Scientist: The target is arsenate reductase from Pseudomonadota: MFTIYHNPRCSKSRQTLALLEEQAQKVNKDIAIVEYLKTPLSHDDIRQLLVQLDCSALNMMRVKETEFSEQNLKGANEEVLIDAMANTPKLVERPIVTNGSKAIIGRPPENVLEFF

The starting nanobody, numbered sequentially along its chain, is: QVQLVESGGGLVQPGGSLRLSCAASGFTDEFGGIYYMGWFRQAPGQGLEAVAAIYERGRITYYADSVKGRFTISRDNSKNTLYLQMNSLRAEDTAVYYCAAKYYTPSLNSRFYDYWGQGTLVTVSS

Structure prediction before any mutation:
């Protein structure tokens, strides 16, 4: 089963979902769609995704968003960044796709094809 | 300006070993400056082939089937250096090897890499 952390207003997120749906159908795998702006990631969800992405919190974040500078997140430690993503969902880079053990960011959308 | 500089190529006999290095510098890292990295190669008269890719922290790696079990990708983030340990080399491994980097998770598709080194020649010959 795949999970996509999706923003339907984002073209890269829509393109990634379309590619994922096409490929998952061929292998008979289900897709869970989470609109993370409506159902925010918990701290534990974020920690789990960071392990699956094998990345630092900064590499999971939209660092050019106004909310990043307004919260003085430049140079912040990992726990502060995780807390910021949990409390301010728009800071999370999108889309994120996971199969439960590995995750990718759909930028470009074709990164999702690495699951297949 | 990001620069990737490969080294460690050369002439080696079949069955031999080489270790390639890629020194990365010039990252603008206001927010971490973290790039995902990979090795690609191009044999004479051939297209560019993915060899290996590595996630930011080095825990997750990908290998082409042709090199799996013989090559090991690794990185030392304290030195911003990518490595490729190449063992049990074959004539088919003869190519120019390129280091590449991208923002976001790695890919085996060369089109998605933003930064490229100049390449280092590996020749496997009797």

Colleague: Every structure and binding effect we discuss is computed, not measured.

Scientist: Binder D29, in CDR1, has no steady contact with the target. How does D29Y alter recognition?

Colleague: Predicted recognition is about the same, so the starting design remains our reference. The tyrosine rests against target L58, F68 and K74, but these added contacts bring no clear advantage.

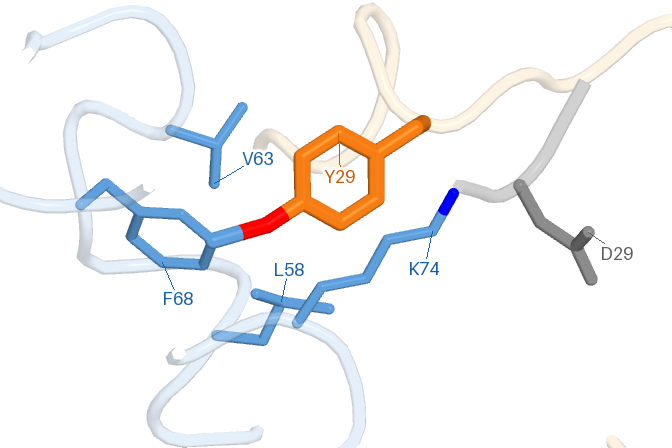
D29Y near target L58, V63, F68 and K74, with the old side chain gray, the new one orange and target residues blue. The close-ups each come from a single predicted structure, whose polar contacts are dashed; the text goes by what most predictions agree on, which may be fewer bonds.

Scientist: In CDR2, binder I60 lies against target D54 and hydrogen-bonds to it through the backbone. Where does I60K stand relative to the reference?

Colleague: Behind it in predicted binding. No reliable pose emerges, so the reason is uncertain. Lysine might seem a natural partner for aspartate, but the branched isoleucine may better support the loop around it.

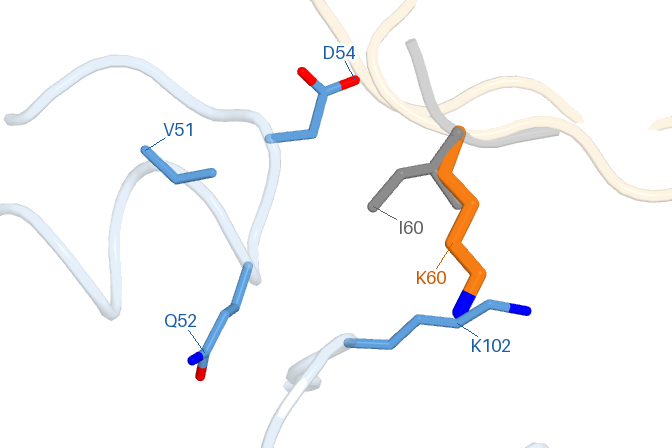
I60K overlaid on the reference pose, beside target V51, Q52, D54 and K102.

Scientist: Next come R57Y, Y104N and F112L together. In CDR2, binder R57 touches target D54, C55 and S56, shares a backbone hydrogen bond with D54 and forms a salt bridge with E78. In CDR3, binder Y104 hydrogen-bonds to target E93 and touches I105 and R107, while binder F112 meets target P108 and E110. Does this candidate gain or lose affinity?

Colleague: It is predicted to lose affinity, and its placement is uncertain. Giving up the salt bridge or either aromatic ring could matter, but this candidate cannot separate them.

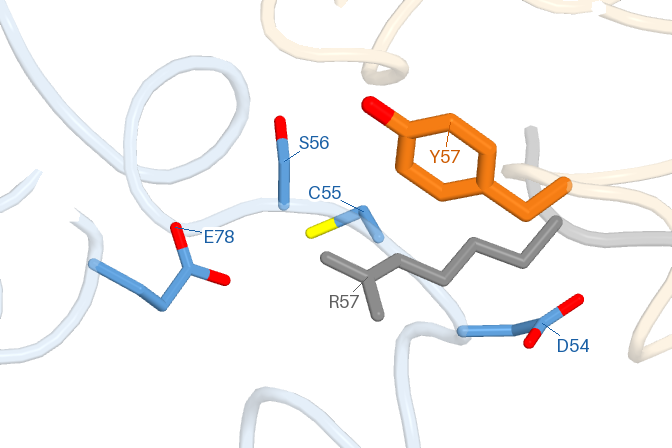
R57Y overlaid on the reference pose, with target D54, C55, S56 and E78.

Scientist: Take Y62F, S107E and F112L. Binder Y62 in CDR2 grazes target K102 and E114, binder S107 in CDR3 grazes E114 too, and binder F112 lies against target P108 and E110. Would this bind better or worse than the reference?

Colleague: Worse, by prediction, with no dependable pose. The new glutamate might repel target E114, and phenylalanine lacks tyrosine's hydrogen-bonding hydroxyl, but neither mutation is tested alone.

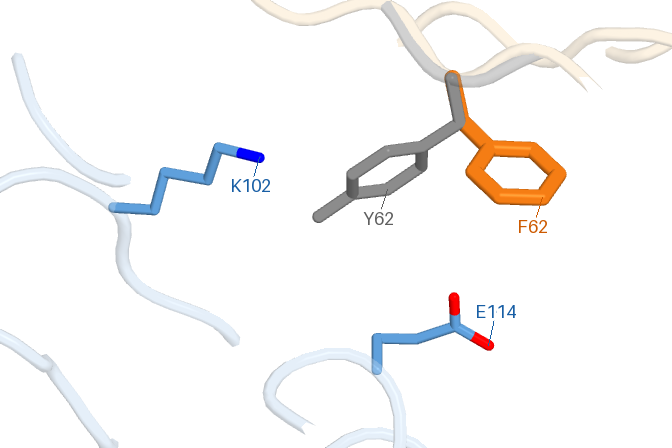
Y62F placed on the reference pose, near target K102 and E114.

Scientist: Y104A removes the binder ring that lies against target E93, I105 and R107, along with the hydroxyl. Does it make a better binder?

Colleague: No, a worse one is predicted. Its contacts can't be assigned with confidence, but a methyl group probably cannot fill the ring's space or replace the hydrogen bond to target E93.

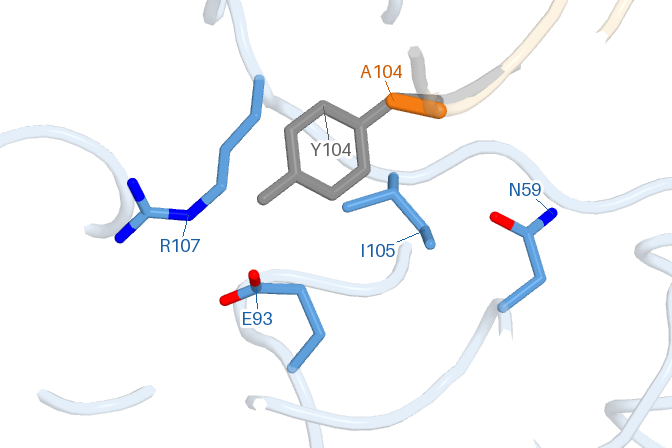
Y104A among target N59, E93, I105 and R107.

Scientist: Now E30S, I60P and S107T. Binder E30 in CDR1 has no steady partner, binder I60 touches and hydrogen-bonds to target D54, and binder S107 just brushes target E114. What is your verdict?

Colleague: Unfavourable; predicted binding goes down, and no clear pose is found. Proline has no backbone NH to donate to target D54, which is a plausible cause, though the other mutations may contribute.

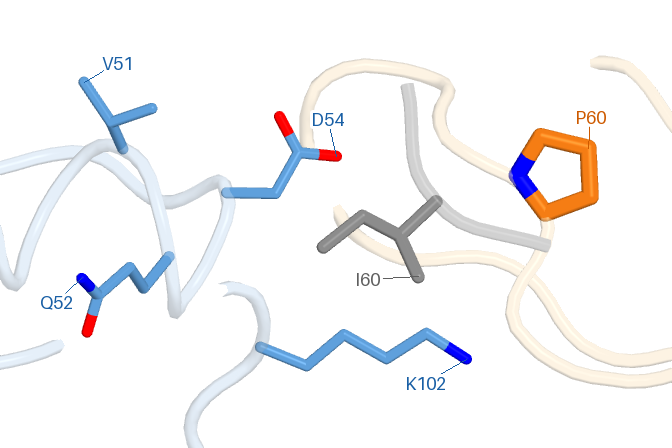
I60P overlaid on the reference pose, with target V51, Q52, D54 and K102.

Scientist: Binder F31, in CDR1, only skims target L58 and V63. How does F31W alter recognition?

Colleague: Modelled recognition worsens. A larger ring could in principle reach further across those hydrophobic residues, but tryptophan may be too bulky here. There is no trustworthy pose to confirm that.

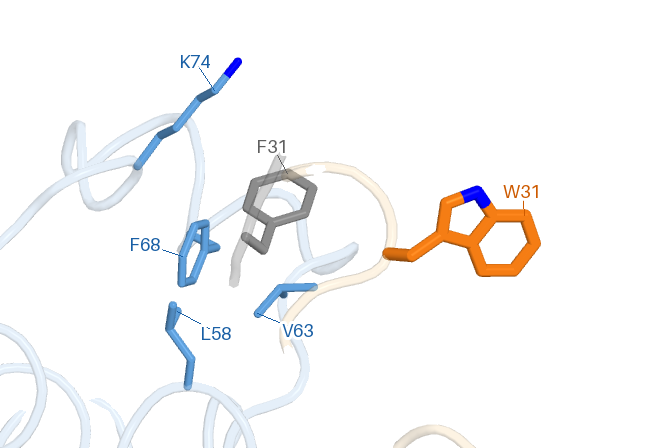
F31W placed on the reference pose, near target L58, V63, F68 and K74.

Scientist: Binder E56, in CDR2, sits against target C55 and hydrogen-bonds to both the backbone and side chain of target S56. Where does E56Y stand?

Colleague: Behind the reference, as computed, with its binding geometry unresolved. A carboxylate can accept several hydrogen bonds in a small space, which a large ring with one hydroxyl probably cannot match.

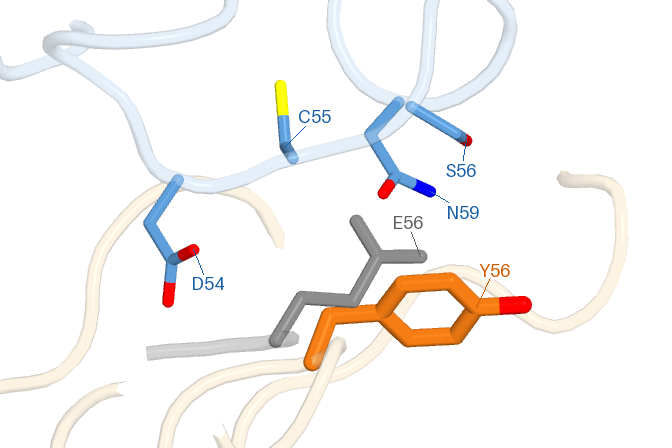
E56Y beside target D54, C55, S56 and N59.

Scientist: E56T puts a small polar residue in place of that same glutamate, next to target C55 and S56. Does it gain or lose affinity?

Colleague: It loses predicted affinity, again without a settled pose. Since both a large and a small replacement fall behind, the glutamate's reach and carboxylate seem to be what count.

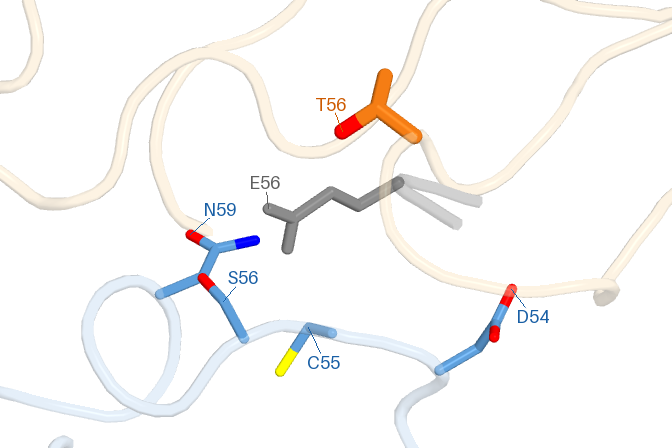
E56T overlaid on the reference pose, with target D54, C55, S56 and N59.

Scientist: Return to binder Y104, against target E93, I105 and R107. Would Y104D bind better or worse?

Colleague: Worse than the reference in the prediction, and it can't be placed reliably. Aspartate could pair with target R107, but could also repel E93. Like alanine and asparagine, it lacks the ring's length and broad surface, which may be the common problem.

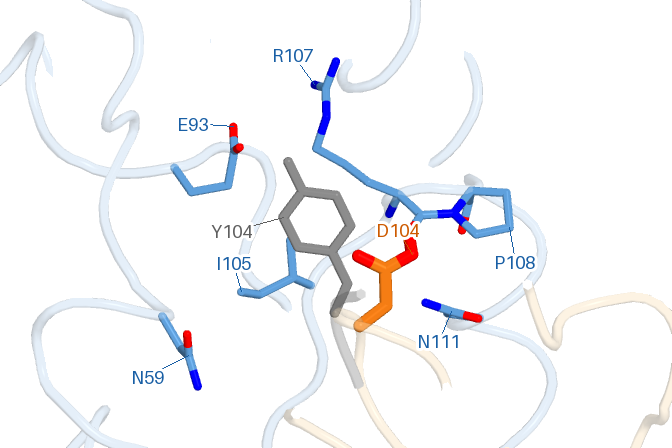
Y104D among target N59, E93, I105, R107, P108 and N111.

Scientist: Consider F31Y, Y36A and Y55S. In CDR1, binder F31 skims target L58 and V63, and binder Y36 skims target L53 and C55. In CDR2, binder Y55 rests on target L53 and D54. Do these mutations make a better binder?

Colleague: Yes, a far better one by prediction, and it becomes the reference. Binder Y31 now sits against target L58 and V63, binder A36 has no steady contact, and binder S55 touches and hydrogen-bonds to target D54. Removing two bulky tyrosines may let CDR2 settle around that aspartate, with serine supplying a compact donor. No single mutation can take the credit.

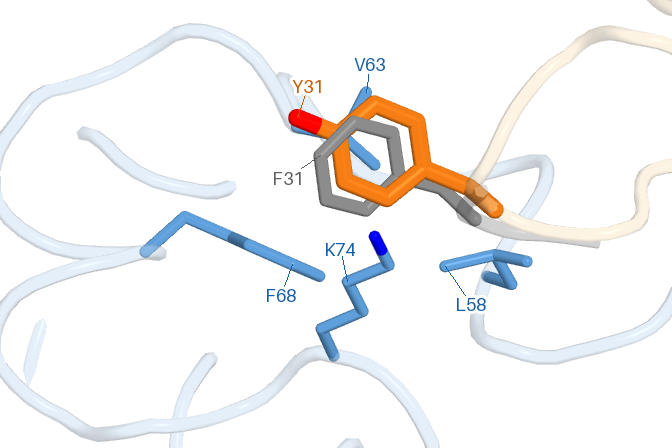
F31Y near target L58, V63, F68 and K74.

Scientist: In this reference, binder T105 in CDR3 lies against target I104. What verdict would you give T105V?

Colleague: Strongly unfavourable; computed binding drops sharply, with no convincing pose. Valine is nearly threonine's shape, with a methyl replacing the hydroxyl, so polarity seems important. The contact with target I104 doesn't explain that, although in the starting design this threonine hydrogen-bonds to target N111 and the I105 backbone.

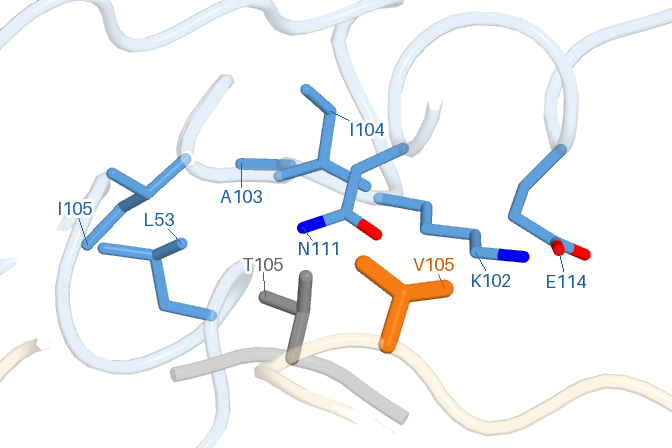
T105V with nearby target residues including I104, I105, N111 and E114.

Scientist: And T105L, replacing the same threonine beside target I104 with a longer hydrophobic side chain? How does recognition change?

Colleague: It is predicted to worsen greatly, and the contacts are uncertain. Leucine also lacks the hydroxyl and adds bulk, consistent with a site that suits a small polar residue.

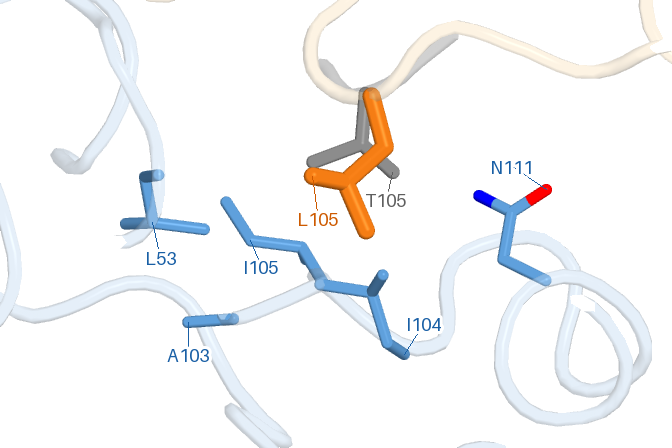
T105L overlaid on the reference pose, among target L53, A103, I104, I105 and N111.

Scientist: Binder G58, in CDR2, hydrogen-bonds through its backbone to target D54. Where does G58R stand?

Colleague: Far behind the reference in predicted binding, with no reliable placement. Glycine allows backbone angles that other residues find costly. Preserving the loop's shape probably matters more than offering target D54 an opposite charge.

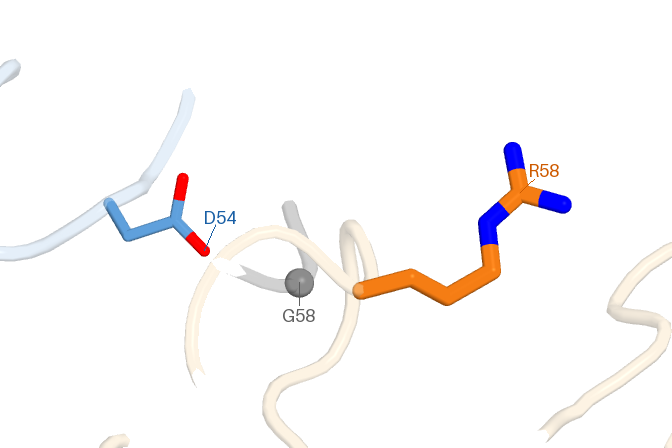
G58R beside target D54.

Scientist: Y31G removes the binder ring that rests against target L58 and V63. Does this candidate gain or lose affinity?

Colleague: It gains predicted affinity and becomes the reference. Binder G31 only brushes target V63 and K64, but binder Y35 gains a contact with target N59. A smaller, more flexible residue may let CDR1 settle differently. That fits tryptophan's loss here, and shows the ring is dispensable in this design.

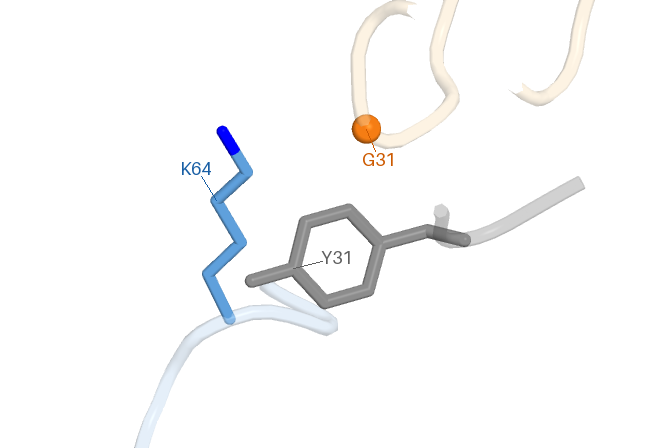
Y31G near target K64, with the previous binder laid onto the new pose.

Scientist: Back to binder G58 and its backbone bond to target D54. Would G58N bind better or worse than the new reference?

Colleague: Worse, as modelled. The backbone hydrogen bond survives, so the contacts don't explain the loss. Asparagine tolerates some glycine-like angles but may still strain this turn, as arginine might.

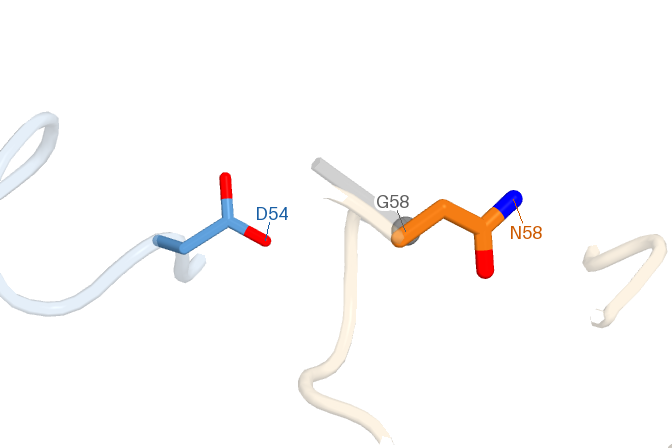
G58N beside target D54.

Scientist: Binder F112 in CDR3 now rests against target E110. Does F112L alone make a better binder?

Colleague: Yes, the prediction says it does, and the mutation is kept. Leucine retains the contact with target E110, while binder T105 gains contacts with target N111 and E114. The smaller side chain may let CDR3 sit closer to that helix. The earlier losses involving F112L may therefore come from its companion mutations, though the surrounding design also differs.

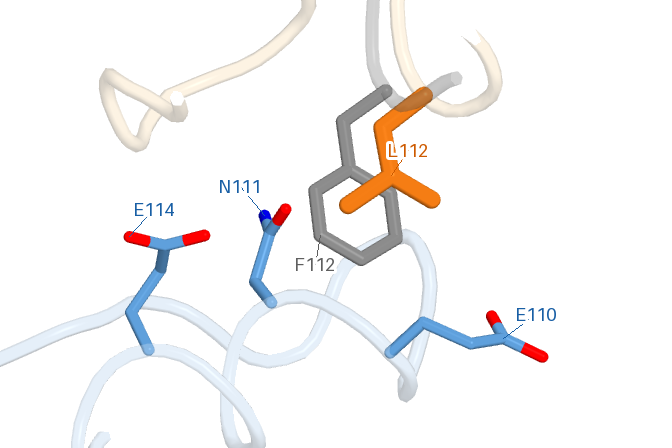
F112L with target E110, N111 and E114.

Scientist: Which design is best overall?

Colleague: That last candidate, predicted to bind far better than the start. Relative to the starting sequence it carries F31G, Y36A, Y55S and F112L: QVQLVESGGGLVQPGGSLRLSCAASGFTDEGGGIYAMGWFRQAPGQGLEAVAAISERGRITYYADSVKGRFTISRDNSKNTLYLQMNSLRAEDTAVYYCAAKYYTPSLNSRLYDYWGQGTLVTVSS

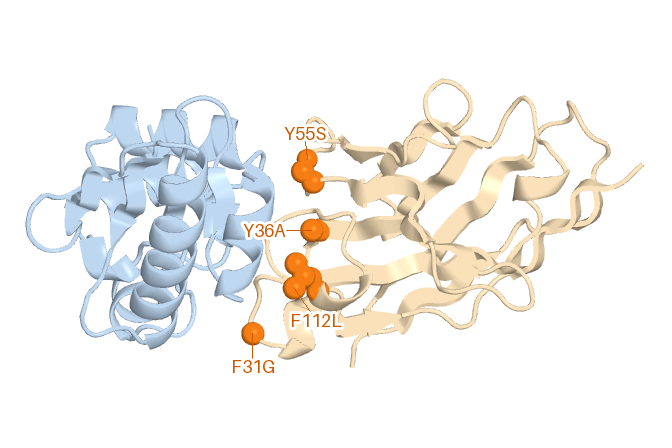
The final complex, with the target pale blue, the binder pale orange and side chains that differ from the start as orange spheres.

Scientist: So what does this target want from a binder?

Colleague: The predictions favour a CDR2 that wraps target D54 in hydrogen bonds, from binder S55 and the backbone of binder R57, G58 and R59, with binder I60 resting alongside. They favour glutamate at binder position 56, bonding to target S56 and N59, while binder Y35 lies against target C55 and N59.

In CDR3, they favour tyrosine at 104 to span target E93, I105 and R107, a small polar threonine at 105 beside target I104, and leucine over phenylalanine at 112. Further modelled hydrogen bonds join binder Y62 to target K102, binder K102 to target N111, and binder S107 to target E114.

Less bulk is favoured at binder position 31, and possibly at 36 and 55, which change only as part of a group. The predictions argue against replacing binder G58 or E56, shrinking Y104, making position 105 purely hydrophobic, or putting a positive charge at 58 or 60 simply because the target has an aspartate nearby.